# Shaping a nanobody against a bacterial DUF2249 domain-containing protein

Target sequence: MTLAEIVVDGRGLEHPEPLERVLAALDELQPGQQLRFLIHRQPYPLYDILHRHHYRYKVTEVTDGNFEILISPP

Starting nanobody: QVQLVESGGGMVQPGGSLRLSCAASGFNIRFSDMSWVRRAPGKGPEWVSTISLLRGTTSYADSVKGRFTISRDNAKNTLYLQMNSLKPEDTALYYCTAIVYLSLFPPDGLLLYWGQGTQVTVSS

Predicted starting complex, target first:
């Protein structure tokens, strides 16, 4: 059984909601599961947090300048 | 608007225990990196312990490992430092610090806040 991908859509949310949602989701992320974070600008502070905690991530710029960050547990 | 208020310091004999508290307001400590830092007389600041914004992972300076325990109560928005087996070398002003992430976007990246400190004195 493959675990379902967690999706967090931070687009259109006011501070600090996108940050809090993605961090809460990261705490629930299981081995073998991925988190897909949707956001409308580069979330550079998130990359610092992910790096310091040894998460792997891939950033894709999608149409209209939005970003999709696919995050895997350490 | 962010405020950190330490309490629980005092005078204690060697081998004694104290619990420090840091009441936070203006942000949610659940999503911040929280630390204790101490300044002994005539010395610069020394990092003591950190509890991480992710999974609550804790870390300690070698000088306090096994004797001090950092923890938090998210419902009370309060950080704690349980200090056991206290030594004269632990005498210091203890500060609560927070790295607060205001936004995922620059220029509102992160800010470092300090409390005013609470005095711990360990003497015979």
């Amino acid at each position: 059984m493959t675990l379902a991908e967690i999706v967090v859509d931070g687009r259109g949310l006011e501070h600090p909601e996108p940050l809090e949602r993605v961090l809460a989701a990261l705490d629930e992320l299981q081995p073998g599961q991925q988190l897909r974070f949707l956001i409308h600008r580069q979330p550079y502070p998130l990359y610092d947090i992910l790096h310091r905690h040894h998460y792997r991530y891939k950033v894709t710029e999608v149409t209209d300048g939005n970003f999709e960050i696919l995050i895997s547990p350490p | 608007q962010v405020q950190l208020v330490e309490s629980g310091g005092g005078m204690v004999q060697p081998g004694g225990s104290l619990r420090l508290s840091c009441a936070a307001s203006g942000f949610n400590i659940r999503f911040s990196d929280m630390s204790w830092v101490r300044r002994a007389p005539g010395k610069g600041p020394e990092w003591v312990s950190t509890i991480s914004l992710l999974r609550g992972t804790t870390s300690y300076a070698d000088s306090v490992k096994g004797r001090f325990t950092i923890s938090r109560d998210n419902a009370k928005n309060t950080l704690y430092l349980q200090m056991n087996s206290l030594k004269p070398e632990d005498t210091a002003l203890y500060y609560c610090t927070a790295i607060v992430y205001l936004s995922l976007f620059p220029p509102d990246g992160l800010l470092l806040y300090w409390g005013q400190g609470t005095q711990v004195t360990v003497s015979s």

The site has a helical face, where the target's nonpolar Leu23, Leu26 and Ile49 lie among Asp27, Arg52 and His53. The binder's CDR1 and CDR2 loops meet this face, while CDR3 reaches toward target His15 and the stretch from Ile39 to Leu46. Numbering is sequential along each chain, without an antibody scheme.

All structures and outcomes here come from computational prediction, not measurement. Each round is compared with the parent sequence, the best design up to that point.

## Contacts across the CDR loops

What happens with L54Y and L104V, when binder Leu54 rests against target Leu26, Ile49, His53 and Tyr55, and binder Leu104 against target Pro18, Leu19, Phe37, Pro43 and Leu46?

The pair is predicted to be harmful and is dropped. No reliable binding arrangement emerges. Either size change might spoil a nonpolar fit, but their effects cannot be separated.

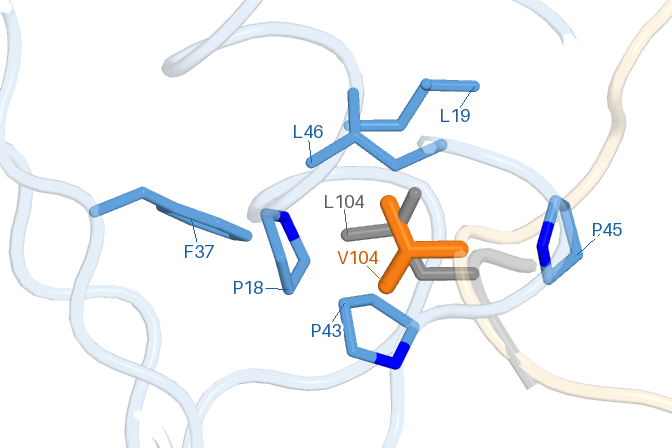
L104V is shown with the old side chain gray, the new one orange, and target residues including Pro18, Leu19 and Phe37 blue. Throughout, dashed lines are the polar contacts of just the one model drawn; only those that persist from model to model count as bonds in the text.

Binder Ser103 in CDR3 touches and hydrogen-bonds to target His15, so what does S103Y do?

It is predicted to be harmless, and the parent sequence stays. Tyrosine lies against target His15 and Leu19, while binder Leu104 loses several contacts, suggesting that one patch of packing replaces another.

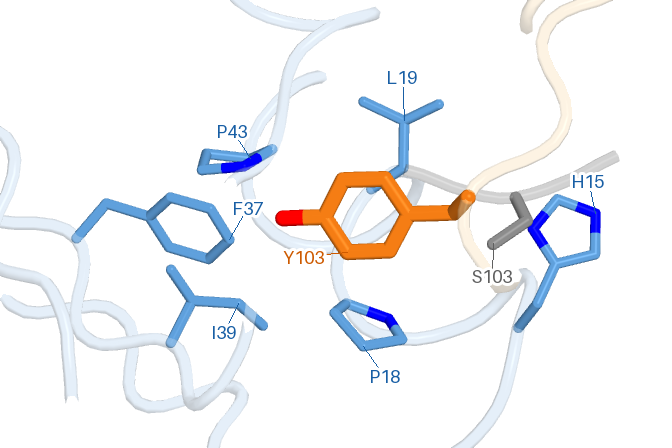
S103Y is shown with target His15, Pro18 and Leu19.

How does D33R fare, reversing the charge of a CDR1 aspartate that forms a salt bridge with target Arg52?

The reversal is predicted to be harmless, though it is not kept. It brings like charges together, but new contacts elsewhere, with target Ala24 and His15, may compensate.

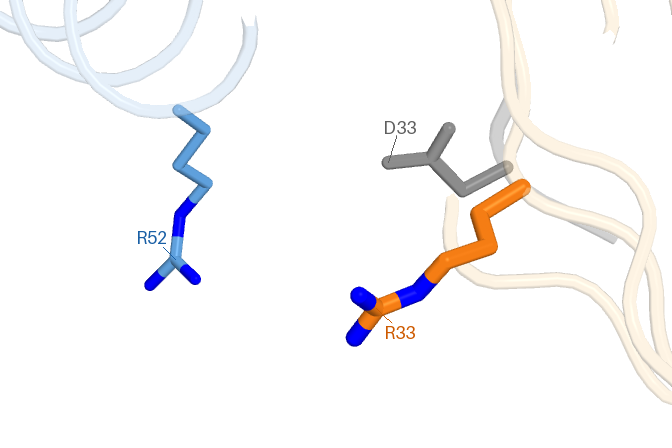
D33R is shown with target Arg52.

What about R30I, which replaces the CDR1 arginine paired with target Asp27?

This change is predicted to be harmful, so arginine stays. The binder can no longer be placed with confidence, perhaps because the salt bridge helps orient it.

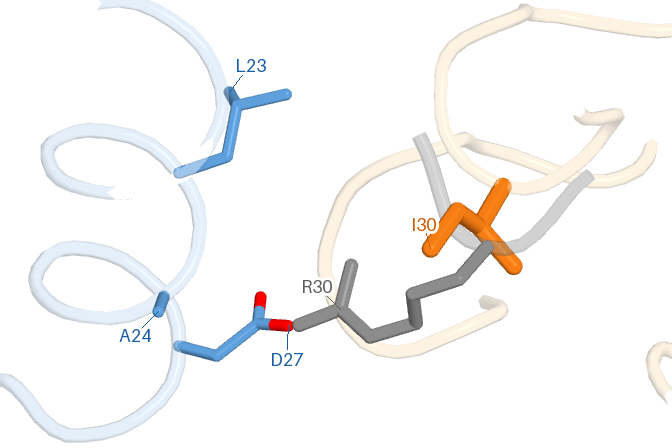
R30I is shown near target Leu23, Ala24 and Asp27.

What follows from L54N, at the CDR2 leucine lying against target Leu26, Ile49, His53 and Tyr55?

The prediction is harmful, and leucine remains. Of those partners, asparagine keeps only His53. Its polar amide probably suits this largely nonpolar patch poorly.

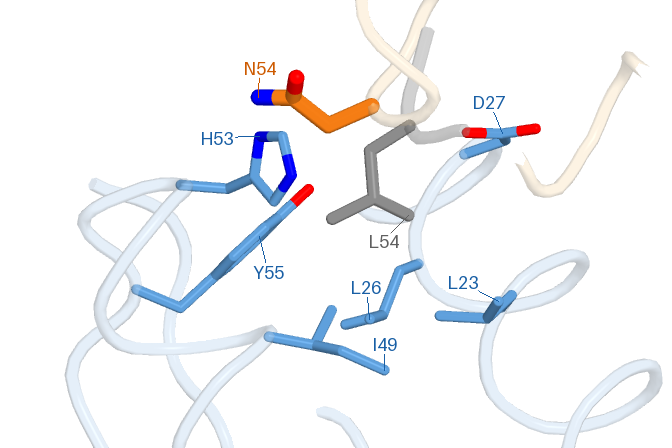
L54N is shown among target Leu26, Ile49, His53 and Tyr55.

How do R30T, L53V, S103T and F105Y fare together? In order, the old residues contact target Asp27; Leu23 and Ile49; His15; and His15 plus Ile39 through Pro43.

Predicted to be harmful, the set is discarded. It yields no dependable model of the complex. Losing binder Arg30 again may contribute, although no change is isolated.

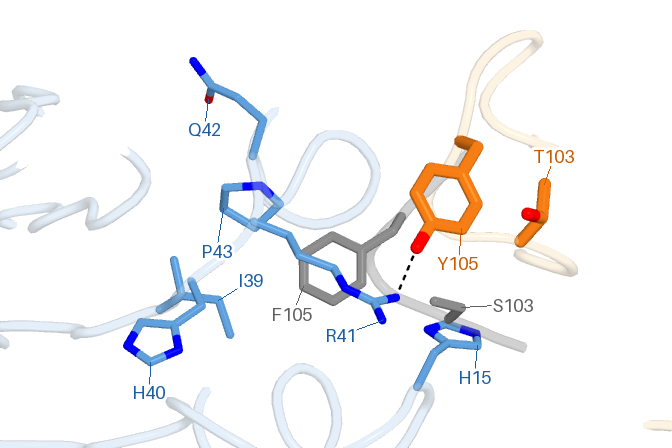
F105Y and S103T are shown with target His15 and Ile39 through Pro43.

Binder Leu53 meets target Leu23 and Ile49, while binder Leu102 only grazes target His15. What comes of L53Y with L102H?

Together they are predicted to be harmful, and neither is kept. Tyrosine contacts target Leu23 and His53, and the new histidine brushes target His15 and Leu19. Binder Leu54 loses packing and binder Asp33 its salt bridge, so the larger ring may crowd its neighbours.

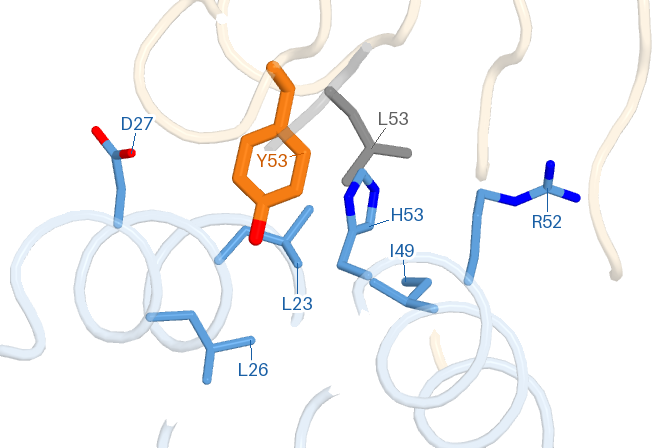
L53Y is shown near target Leu23, Ile49 and His53.

What does L104H do to the CDR3 leucine nestled among target Pro18, Leu19, Phe37, Pro43 and Leu46?

The change is predicted to be harmless but is not adopted. Histidine instead touches and hydrogen-bonds to target Arg41. This and new hydrogen bonds elsewhere may offset the lost nonpolar packing.

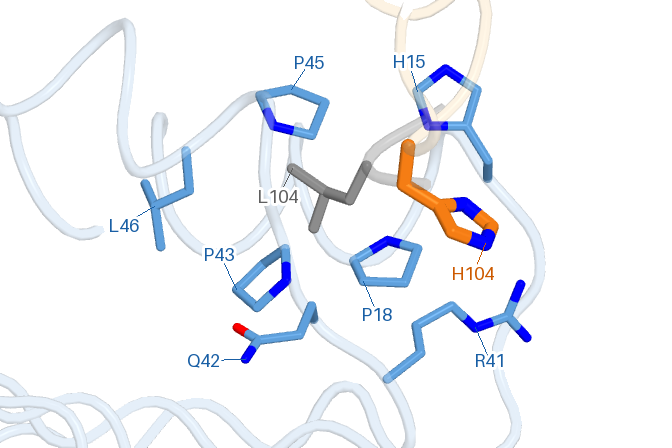
L104H is shown with target Pro18, Arg41 and Pro43.

## The helical face and target Arg52

How does L54I fare in the patch formed by target Leu26, Ile49, His53 and Tyr55, which binder Leu54 occupies?

Isoleucine is predicted to be harmless, leaving the parent sequence as it is. It retains all those partners but Ile49, suggesting that a similarly sized aliphatic side chain can serve.

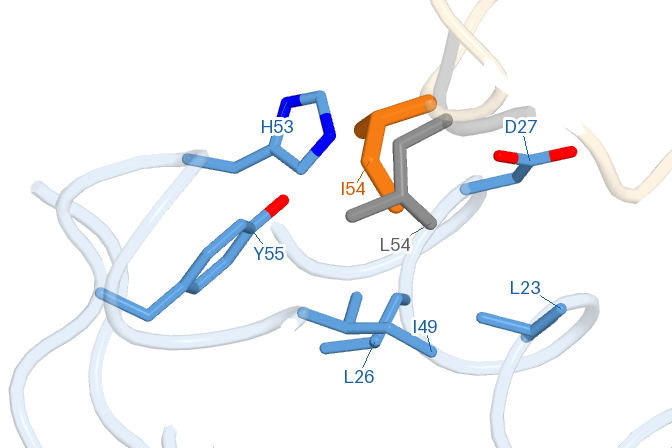
L54I is shown among target Leu26, His53 and Tyr55.

In CDR3, Ile99 has no lasting target contact, while Tyr101 touches target Leu19 and Ile49 and hydrogen-bonds to target Arg52. What do I99E and Y101T bring?

They are predicted to be helpful, and both enter the parent sequence. Glutamate forms a salt bridge with target Arg52. Threonine sits against target Leu19 and Pro45, and its backbone hydrogen-bonds to target His15, as does that of binder Leu102. Charge pairing and a better-seated loop may both contribute.

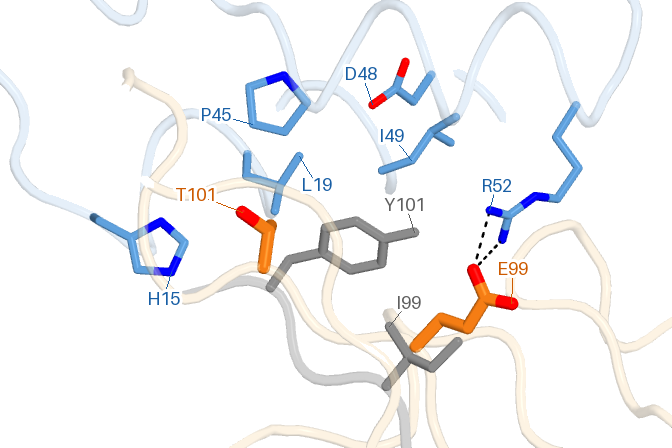
Y101T and I99E are shown with target His15, Leu19, Pro45 and Arg52.

What is the effect of L54A, now that binder Leu54 touches target Leu26, His53 and Tyr55?

It is predicted to be very harmful and is rejected. Alanine contacts only target Asp27, and binder Arg55 and Thr101 lose backbone hydrogen bonds. A methyl group is probably too small to fill the patch.

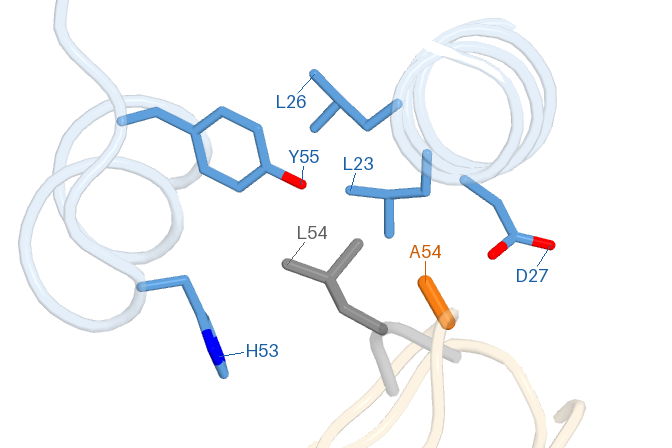
L54A is shown near target Leu26, Asp27, His53 and Tyr55.

What if F31I, at the CDR1 ring touching target Glu20, Leu23 and Ala24, accompanies L54T, at the leucine touching target Leu26, His53 and Tyr55?

The combination is predicted to be harmful and is set aside. Isoleucine meets target Leu19, Glu20 and Leu23, while threonine retains only target His53. The resemblance to L54N suggests lost CDR2 packing, though F31I may contribute.

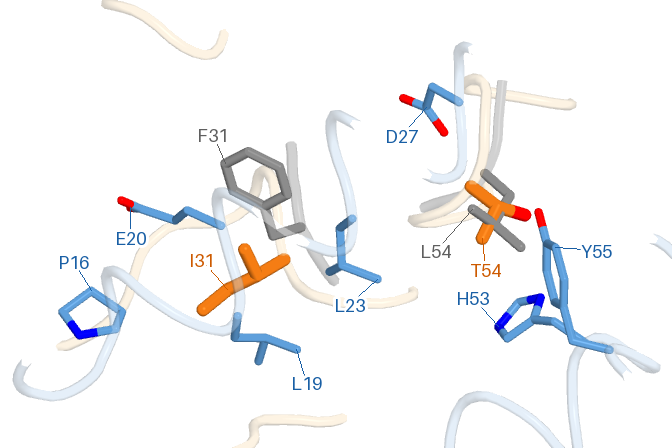
F31I and L54T are shown with target Glu20, Leu23, His53 and Tyr55.

## CDR3 and its surroundings

Binder Thr101 lies against target Leu19 and Pro45, with its backbone bonded to target His15. What does T101V do?

This change is predicted to be very helpful and is carried forward. Valine keeps those contacts and adds packing against target His15, while binder Leu104, Phe105 and Pro106 gain contacts. Swapping a hydroxyl for a methyl probably suits the nonpolar surroundings while preserving shape.

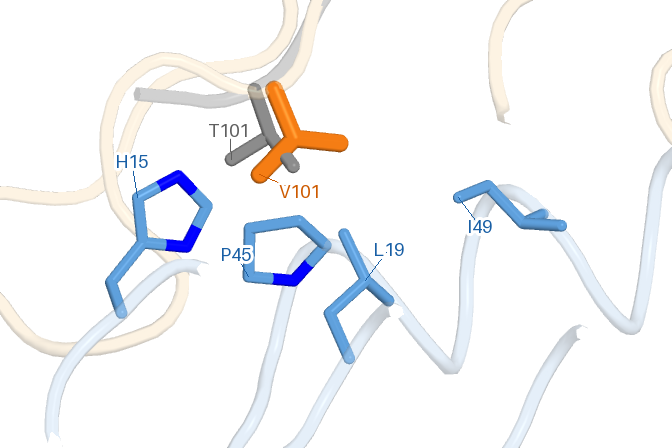
T101V is shown among target His15, Leu19, Pro45 and Ile49.

What results from F31N, L102N, F105W and L110Y? Binder Phe31 touches target Glu20, Leu23 and Ala24, and binder Leu102 bonds through its backbone to target His15. Binder Phe105 meets target Pro18, Ile39 through Arg41, and Pro43, while binder Leu110 skims target Asp48 and Arg52.

The group is predicted to be very harmful and is dropped. No trustworthy complex emerges. Disturbing both phenylalanines is a plausible cause, but this round cannot assign blame.

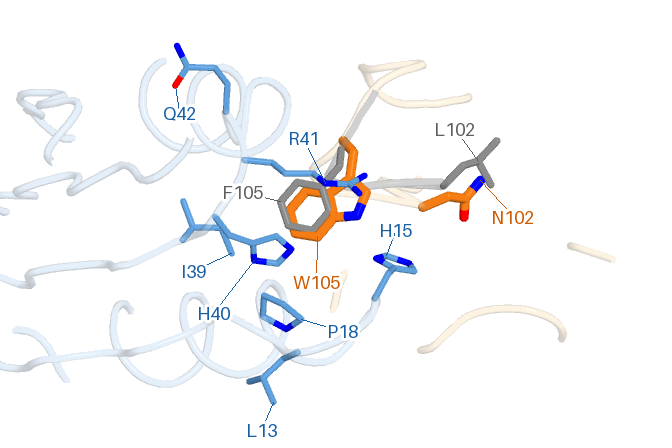
F105W and L102N are shown near target His15, Pro18 and Ile39 through Gln42.

How does L111E fare at a CDR3 leucine with no consistent target contact?

It is predicted to be harmful, so leucine stays. Glutamate finds no steady partner either, and binder Leu104, Phe105 and Pro106 lose their recent gains. Its own contacts offer no explanation, though the charge may alter the loop's shape.

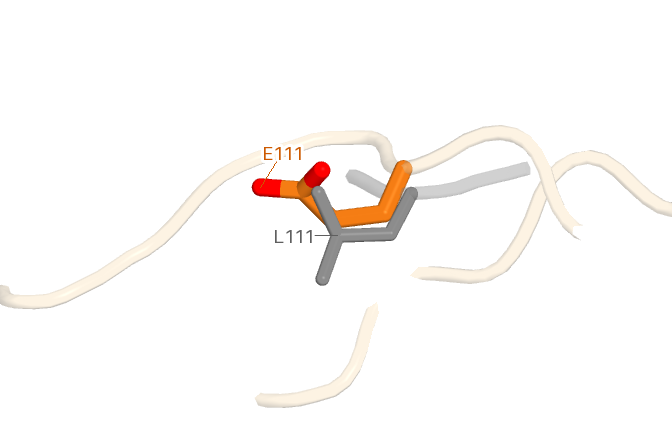
L111E is shown with no target residue close enough to draw.

What happens with S103N, P106V, D108G and G109S? Binder Ser103 grazes target His15 and Pro45, and binder Pro106 touches target Tyr44 and bonds through its backbone to target Arg41. Binder Asp108 rests on target Pro45, which binder Gly109 only brushes.

These changes are predicted to be helpful, and all join the parent sequence. The new residues make little or no target contact. However, binder Leu104 gains a backbone-to-backbone hydrogen bond with target Tyr44, and binder Pro107 settles against that tyrosine, while binder Phe105 sheds some packing. The loop may sit better, with no single change earning the credit.

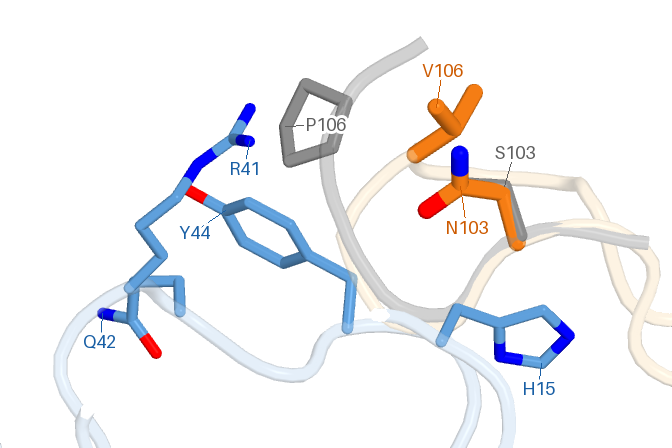
P106V and S103N are shown with target His15, Arg41, Gln42 and Tyr44.

What does E99D do, shortening the binder glutamate paired with target Arg52?

It is predicted to be harmless, and glutamate is retained. Aspartate makes the same salt bridge, so charge seems to matter more than length.

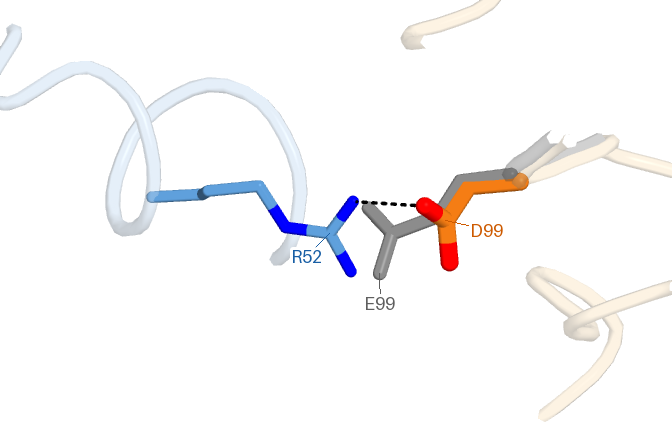
E99D is shown with target Arg52.

## The whole interface

The best design carries I99E, Y101V, S103N, P106V, D108G and G109S. It is predicted to be far better than the start, with a confidently modelled interface.

Final sequence: QVQLVESGGGMVQPGGSLRLSCAASGFNIRFSDMSWVRRAPGKGPEWVSTISLLRGTTSYADSVKGRFTISRDNAKNTLYLQMNSLKPEDTALYYCTAEVVLNLFVPGSLLLYWGQGTQVTVSS

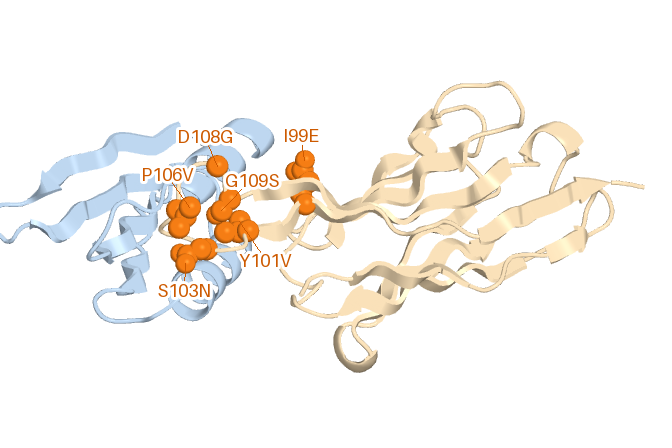
The final complex shows the target in pale blue and the binder in pale orange, with side chains that differ from the start as orange spheres.

On the helical face, the predictions favor leucine or isoleucine at binder position 54, arginine at 30 facing target Asp27, and an acidic residue at 99 facing target Arg52. Binder Phe31 and Arg55 also supply contacts, though neither is tested alone, whereas binder Asp33 tolerates charge reversal.

Along CDR3, they favor a compact nonpolar valine at 101 and a loop whose backbone can hydrogen-bond to target His15 and Tyr44. Binder Leu104, Phe105 and Pro107 provide packing, although 104 also accepts histidine. The predictions argue against small or polar residues at binder position 54, removing binder Arg30, and placing glutamate at binder position 111, even though it makes no steady contact with the target.